Engineer: How does an antibody grip a site made largely of small, nonpolar side chains and polar backbone? The target is the sulfur carrier protein ThiS from Bacteroidales.

Target: MNITINDVPLTLPSGSMLSDALAAKEIKLSGIATALNGTVIPAGRRQSTPLSEGDKIVIIKAFYGG

Starting Fv: VH: QVQLQQSGPGLVKPSQTLSLTCGISGDSITSSFTQWNWLRQSPSRGLEWLGRTYLGKGWENDYAVSMKSRITINPDTSRNQFSLQLNSVTPEDTAVYYCARFKFIEVGGGYEVDYVWGRGTLVTVSS VL: QSVLTQPPSASGTPGQRVTISCSGSSSNIGDNGVNWYQQVPGKPPKLLIYYDENRPSGVSDRFSGSKSGTSASLAISGLQSEDEADYYCEAEDSSTSDEVFGGGTKLTVL

A model of the two together, with the target as the first chain:
């Protein structure tokens, strides 16, 4: 299954969740927000939000120095 | 620029249903990167989040654990508004109720959070 | 009873730096970003800081946020009389998806 995180491709097993994509990229979870296909996904729903082929994930991190 | 207009009765009797509506101008309820929230504020309970609605593949809701048994939030796309229903109210539900828009806004090649709150509506629960 | 703990009050004189603390747990502040709000009496809360350290456009750089472990802090430098307001912290709880708030801090200037 092929998806993107901030336009960078990632391949994951079929049946992966949003939380699995974050773990695969070794993303520090504190201070981030995520959207899936233009939908803001609360942190509490990351483990129960399934991914599909071609899904687009956007991650918003805290600004460095700001 | 978004504006949120709340409407609904300011007085509700105990055991009845509190119903409020939040009208949206300057944005669409179906906009991407957007969550629509209800919150309230009272002297005894402080500021409380009640729940949200947002459009994924279909409409999704998250409700505060303390409210799940009594709350419904409904989008109305034809009227560009969303509603709050809180069943079986008691005087402890007396509060100023807010609707609010949480949104990711594209700024300078990245994203910024914009979180706009309505002016609030006092709802009194009393006989 | 707020889920997050803030001091009920804080004070300072014009030009000073004031900090307001916010204590939570691993499932809220530990896991998730902290937002800060300013509320002037009679008005709705206004977002000052989102996800620990970020300022929306139009918010003065006198306001800054930080986080360590399960505690967060809002700092206001160059204190001004218009900073007199209530300040609230907020975070998502990762176990429930609830948004949880602090009890608020009333800031008095002089």
């Amino acid at each position: 299954m092929n998806i993107t995180i901030n336009d960078v491709p990632l391949t994951l097993p079929s049946g992966s969740m949003l939380s699995d994509a974050l773990a695969a990229k070794e993303i520090k979870l504190s201070g981030i927000a995520t959207a899936l296909n233009g939908t803001v996904i609360p942190a509490g729903r990351r483990q129960s939000t399934p991914l599909s082929e071609g899904d687009k994930i956007v991650i918003i991190k805290a600004f460095y120095g700001g | 620029q978004v504006q949120l207009q709340q409407s609904g009765p300011g007085l509700v009797k105990p055991s009845q249903t509190l119903s409020l509506t939040c009208g949206i101008s300057g944005d669409s309820i179906t906009s991407s990167f957007t969550q629509w929230n209800w919150l309230r504020q009272s002297p005894s309970r402080g500021l409380e989040w009640l729940g949200r609605t947002y459009l994924g593949k279909g409409w999704e809701n998250d409700y505060a654990v303390s409210m799940k048994s009594r709350i419904t939030i409904n989008p109305d796309t034809s009227r560009n508004q969303f509603s709050l229903q809180l069943n079986s109210v008691t005087p402890e539900d007396t509060a100023v109720y807010y609707c609010a828009r949480f949104k990711f806004i594209e700024v300078g090649g990245g994203y910024e959070v914009d979180y706009v709150w309505g002016r609030g509506t006092l709802v009194t629960v009393s006989s | 009873q707020s889920v997050l703990t803030q001091p009920p009050s804080a004070s300072g004189t014009p030009g000073q730096r004031v900090t307001i603390s916010c204590s939570g747990s691993s499932s809220n502040i530990g896991d998730n970003g902290v937002n800060w709000y300013q509320q002037v009496p009679g008005k709705p809360p206004k977002l000052l800081i989102y996800y620990d350290e970020n300022r929306p456009s139009g918010v003065s750089d006198r306001f800054s946020g930080s986080k360590s472990g399960t505690s967060a802090s809002l700092a206001i430098s160059g204190l001004q009389s218009e900073d007199e307001a209530d300040y609230y912290c907020e975070a998502e709880d990762s176990s429930t998806s609830d948004e949880v708030f602090g009890g608020g801090t009333k800031l008095t200037v002089l």

Analyst: All structures and binding effects here come from computer modelling rather than measurement. Numbering is sequential along each chain. Antibody residues are marked HC (heavy chain) or LC (light chain); unmarked residues belong to ThiS.

Engineer: What do HC Q35L and LC E92L do in the first round?

Analyst: Computed binding goes down. Originally, HC Gln35 hydrogen-bonds to the backbone of Val40, and LC Glu92 to that of Ala43 and Gly44. Leucine side chains cannot do this, a plausible cause, but the variant has no reliable pose. The start remains the incumbent, the best design so far.

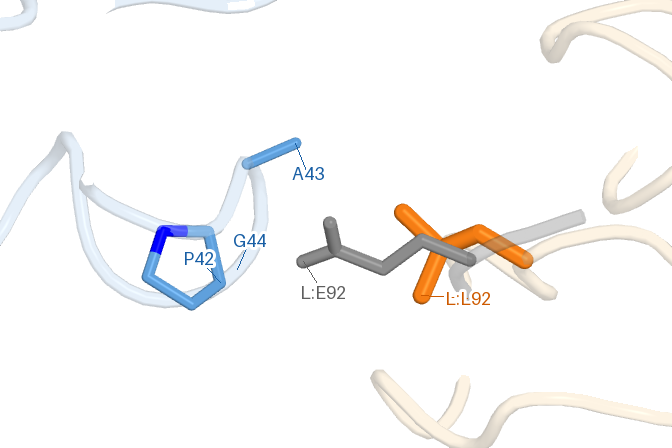
LC E92L near Pro42, Ala43 and Gly44, with the old side chain gray, the new one orange and target residues blue. In every panel, a dashed line is a polar contact in that particular model; the text counts only contacts that most of the models share.

Engineer: And HC Y111W with LC N32V?

Analyst: Computed binding goes up, and both are kept. HC Trp111 meets Val58 and Ile60 as tyrosine did, while LC Val32 settles against Ala43, which asparagine only grazed. Either may help by adding nonpolar surface.

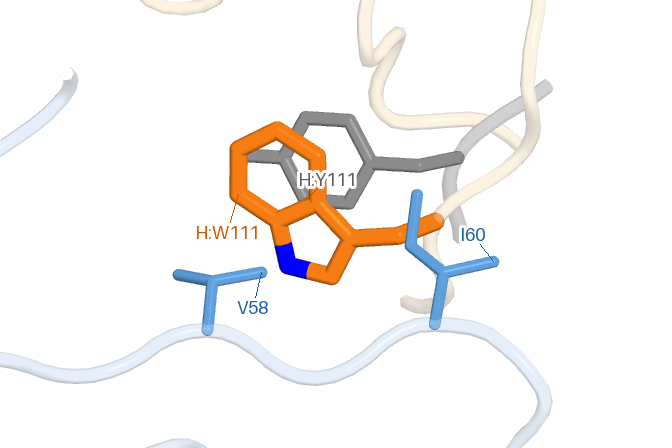
HC Y111W beside Val58 and Ile60.

Engineer: What about LC G30E and LC S94D?

Analyst: The pair raises computed binding and joins the incumbent. Both positions had only glancing contacts; now the LC Glu30 backbone hydrogen-bonds to Ser30, and LC Asp94 rests on Ala43. Neither forms a salt bridge, so the gain may reflect fit more than charge.

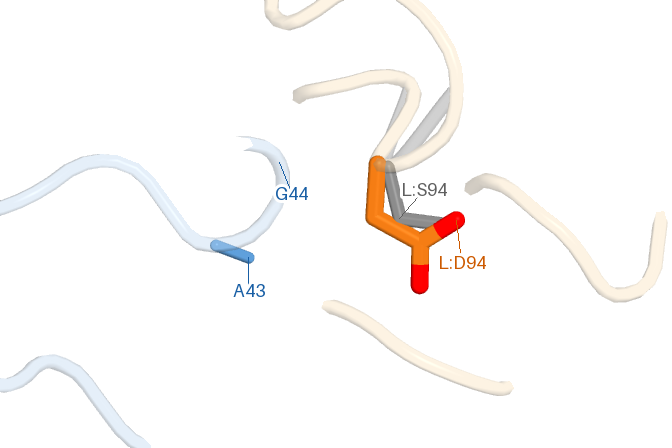
LC S94D beside Ala43 and Gly44.

Engineer: HC F104G with LC S97A?

Analyst: Computed binding drops sharply. HC Phe104 covered Ala33, Val40 and Ile60, whereas glycine just brushes Ile60, probably leaving a gap. LC Ala97 gains contact with Gly44, but the pair is discarded.

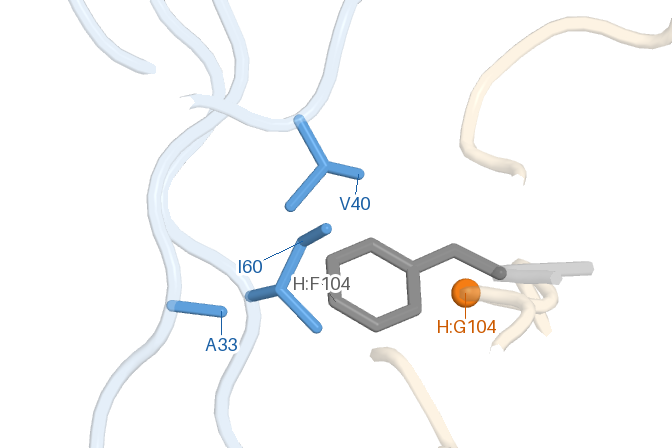
HC F104G with Ala33, Val40 and Ile60.

Engineer: How does LC G33T fare alone?

Analyst: It sends computed binding far down. Threonine presses on Gly31, which glycine hardly reached, but LC Lys67 loses its hydrogen bond to Ser30, and LC contacts with Pro42 and Ala43 are lost. The added bulk may displace its neighbors.

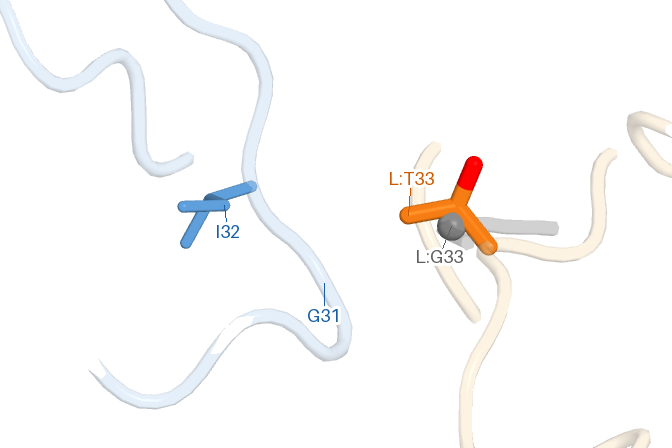
LC G33T near Gly31 and Ile32.

Engineer: And HC Q35Y?

Analyst: Computed binding rises, so tyrosine stays. It preserves the hydrogen bond to the Val40 backbone and extends packing to Pro42, while HC Phe33 picks up Val40 and Ile60. A ring with a hydroxyl seems to suit this mix of backbone and hydrocarbon.

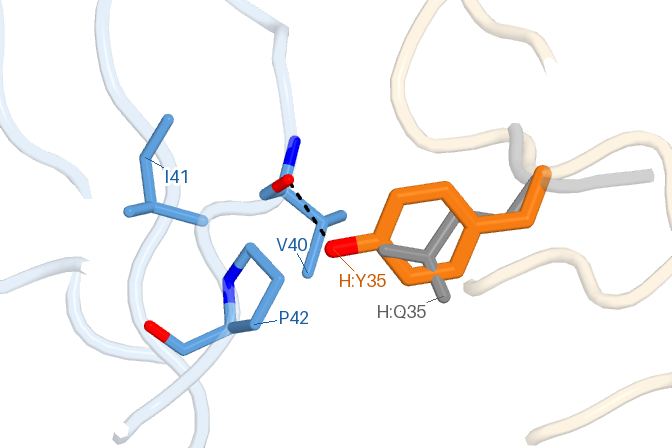
HC Q35Y with Val40, Ile41 and Pro42.

Engineer: What follows from LC E92D and LC T96S?

Analyst: A large fall in computed binding. LC Glu92 lay against Pro42 and Ala43 and bonded to backbone; aspartate, one carbon shorter, holds no stable contact, suggesting that reach matters. LC position 96 has no lasting contact either way.

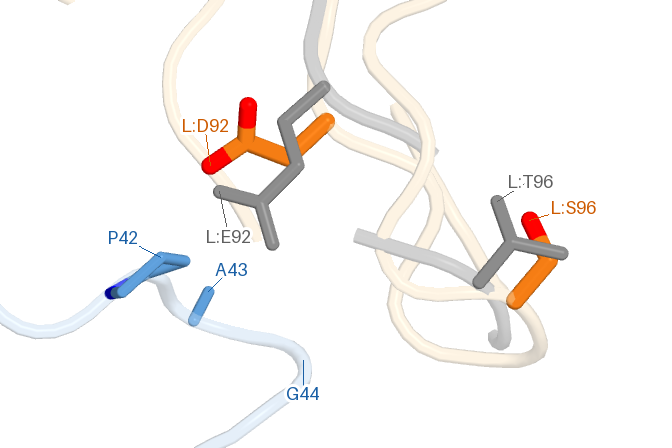
LC E92D and LC T96S with Pro42, Ala43 and Gly44.

Engineer: And LC E92K?

Analyst: Computed binding goes far down. Lysine reverses the charge and cannot accept glutamate's hydrogen bonds, though without a trustworthy pose that explanation is tentative.

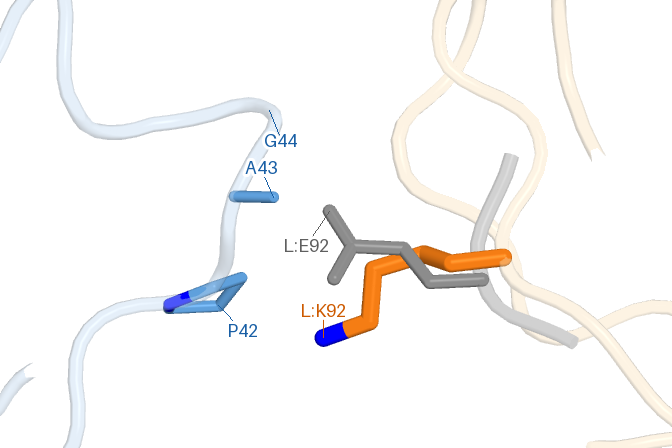
LC E92K laid onto the earlier design's pose, near Pro42, Ala43 and Gly44.

Engineer: What about the reversions HC Y35Q and HC W111Y?

Analyst: Together they lower computed binding steeply. HC Gln35 keeps the Val40 bond but misses Pro42, HC Tyr111 still meets Val58 and Ile60, and HC Phe33 slips off Val40 and Ile60. The larger residues apparently fill the site better, and they stay.

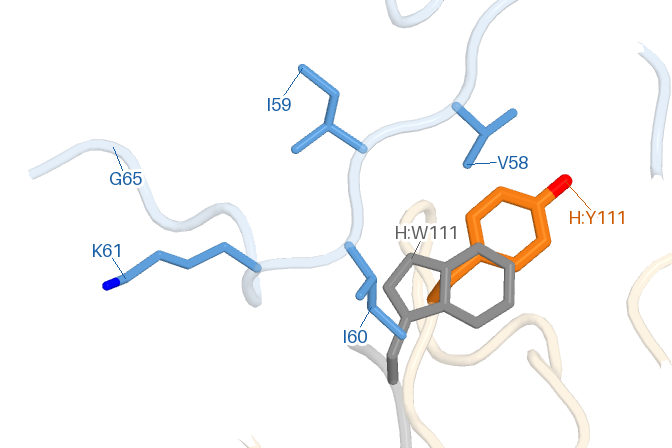
HC W111Y near Val58, Ile59 and Ile60.

Engineer: HC F102L with LC S97T?

Analyst: Computed binding goes up, making this the incumbent. LC Thr97 leans on Arg45, which serine only skimmed, and LC Val32 gains a backbone hydrogen bond with Gly31, although LC Glu92 loses its bond to Gly44. HC position 102 has no persistent contact before or after, yet could contribute indirectly.

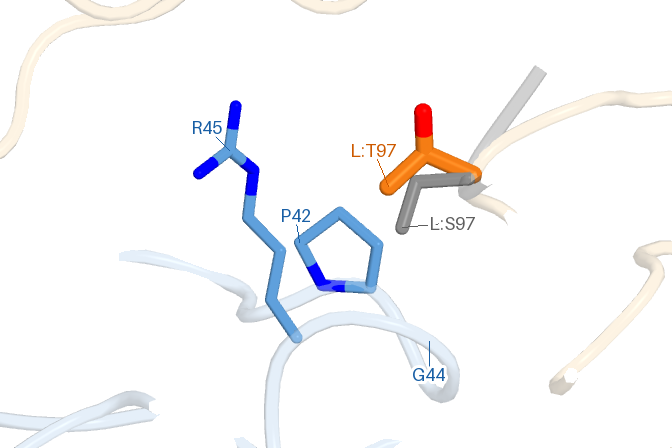
LC S97T with Pro42, Gly44 and Arg45.

Engineer: How about HC G110I and LC D31N?

Analyst: Computed binding holds about level, and neither is kept. HC position 110 still only grazes Phe63, and LC position 31 Leu29 and Ser30, so both look peripheral.

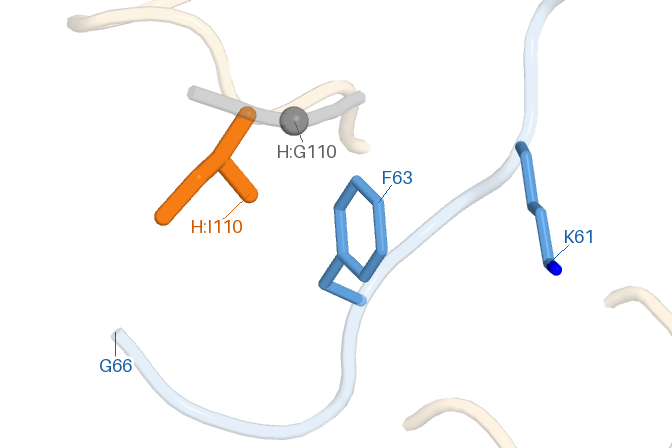
HC G110I near Lys61, Phe63 and Gly66.

Engineer: And the round with HC F104L and HC E112Q?

Analyst: Computed binding falls a long way. Leucine retains Val40 and Ile60 but loses Ala33; elsewhere, HC Tyr35 leaves Pro42 and HC Arg52 nears the like-charged Arg45. HC position 112 makes no stable contact in either form, so the missing ring is the likelier cause, though it is not isolated.

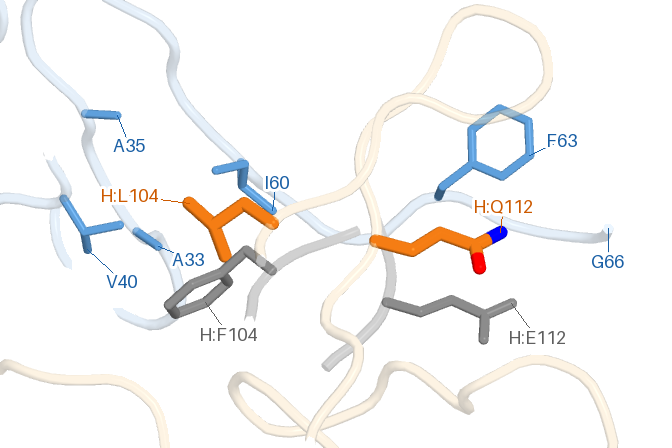
HC F104L and HC E112Q with Ala33, Val40, Ile60 and Phe63.

Engineer: HC N61A with LC Y50F?

Analyst: There is little change in computed binding, and the incumbent stands. HC position 61 bonds to Arg45 through its backbone, which alanine preserves, and the LC ring meets Ala62 with or without its hydroxyl.

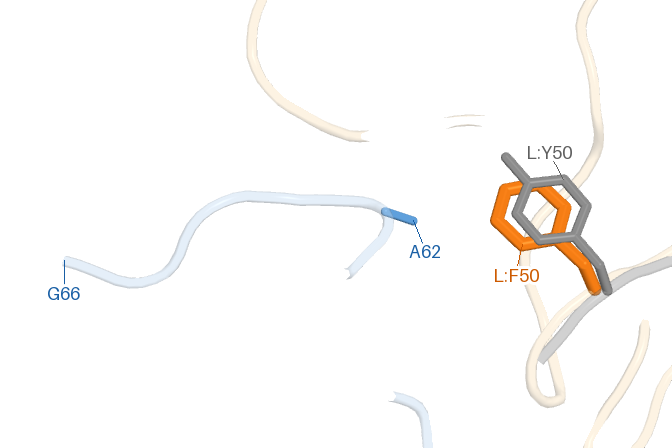
LC Y50F near Ala62 and Gly66.

Engineer: What do HC F33L and HC Y35Q do?

Analyst: They cut computed binding heavily. Hydrogen bonds to Gly38 and Val40 survive, but HC Leu33 loses Ala35 and Ile60, and HC Gln35 no longer packs against Val40 or Pro42. Those bonds alone seem insufficient.

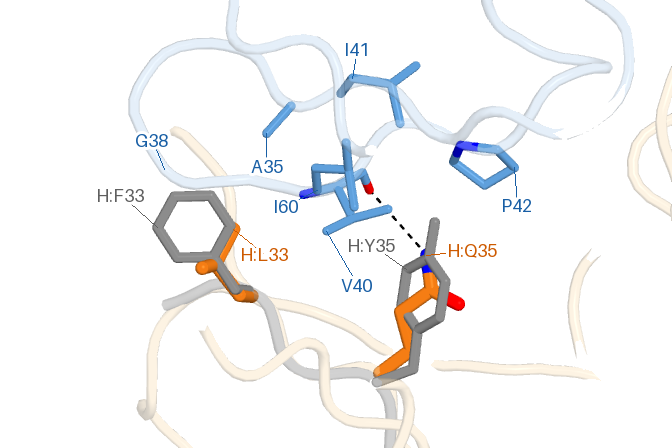
HC F33L and HC Y35Q with Ala35, Gly38, Val40, Pro42 and Ile60.

Engineer: And HC F33H with HC R52K?

Analyst: Computed binding plunges. The smaller, more polar histidine gives up Ala35, Ile60 and the backbone bond to Gly38, while lysine scarcely reaches Pro42, where arginine rested. Either mutation could be responsible.

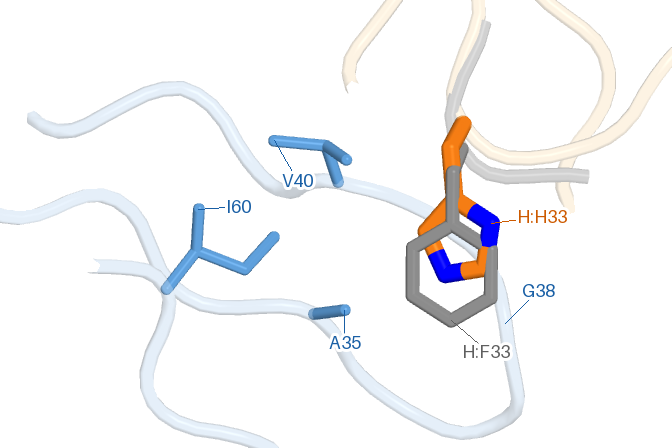
HC F33H with Ala35, Gly38, Val40 and Ile60.

Engineer: What about HC F33L by itself?

Analyst: Computed binding again goes far down, so this mutation suffices for a large loss. Leucine keeps the Gly38 bond and touches Val40, but loses Ala35 and Ile60, and HC Ser32 leaves Gly38. Phenylalanine's breadth appears to matter beyond its being nonpolar.

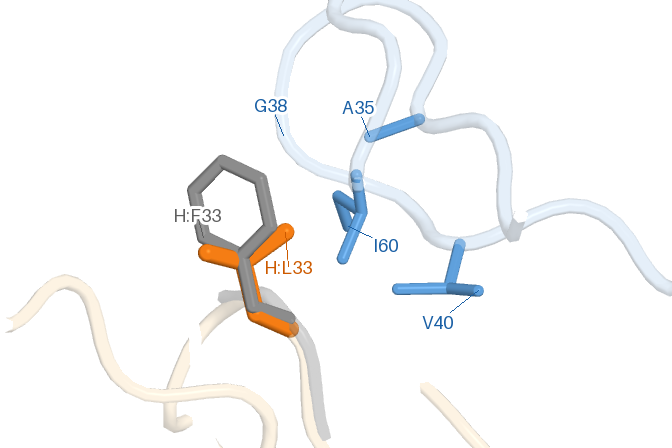
HC F33L with Ala35, Gly38, Val40 and Ile60.

Engineer: And LC D31N alone?

Analyst: Computed binding is essentially unchanged, so aspartate stays. Both residues merely brush Leu29 and Ser30, suggesting that this charge matters little.

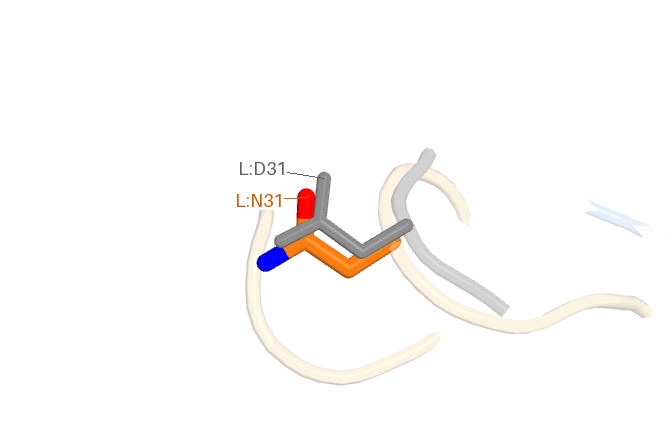
LC D31N, with no target residue close enough to draw.

Engineer: HC F33I with LC T96R?

Analyst: Down goes computed binding, by a wide margin. Isoleucine removes the ring spanning Ala35 and Ile60, and arginine adds bulk and charge where threonine grazed Gly44. No dependable pose emerges, so contacts cannot settle the cause.

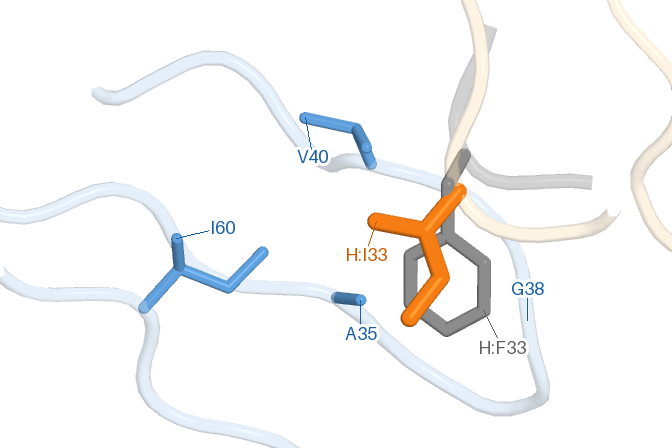
HC F33I with Ala35, Gly38, Val40 and Ile60.

Engineer: Which design is best overall?

Analyst: The incumbent from round ten, with computed binding far above the start and a confidently predicted interface. It carries HC Q35Y, F102L and Y111W, plus LC G30E, N32V, S94D and S97T.

Final Fv: VH: QVQLQQSGPGLVKPSQTLSLTCGISGDSITSSFTYWNWLRQSPSRGLEWLGRTYLGKGWENDYAVSMKSRITINPDTSRNQFSLQLNSVTPEDTAVYYCARLKFIEVGGGWEVDYVWGRGTLVTVSS VL: QSVLTQPPSASGTPGQRVTISCSGSSSNIEDVGVNWYQQVPGKPPKLLIYYDENRPSGVSDRFSGSKSGTSASLAISGLQSEDEADYYCEAEDDSTTDEVFGGGTKLTVL

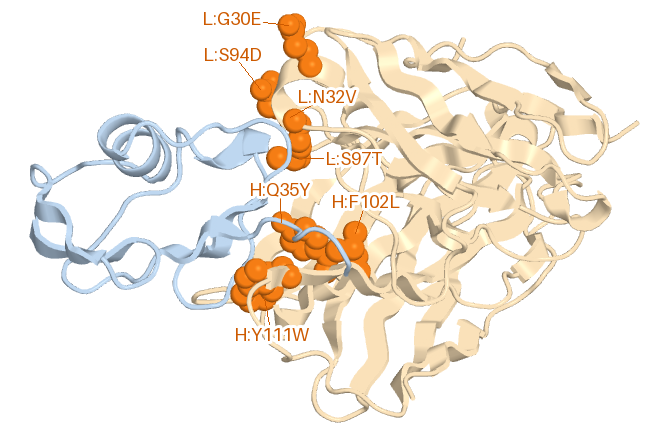
The final complex, with ThiS pale blue, the antibody pale orange and side chains that differ from the start as orange spheres.

Engineer: So what does this target want from a binder?

Analyst: The predictions favor broad aromatic rings over its small nonpolar residues: HC Phe33 across Ala35, Val40 and Ile60, HC Phe104 across Ala33, Val40 and Ile60, and HC Tyr35 covering Pro42 while bonding to the Val40 backbone. At LC position 92 they favor glutamate, apparently as a hydrogen-bond acceptor long enough to reach the Ala43 backbone.

HC Trp111 on Val58 and Ile60 is also favored, as are LC Glu30 at Ser30, LC Val32 and LC Asp94 at Ala43, and LC Thr97 at Arg45, though each arrives as part of a pair. For predicted binding, avoid shrinking those HC rings, shortening or reversing the acid at LC position 92, or crowding LC Gly33 with a side chain such as threonine.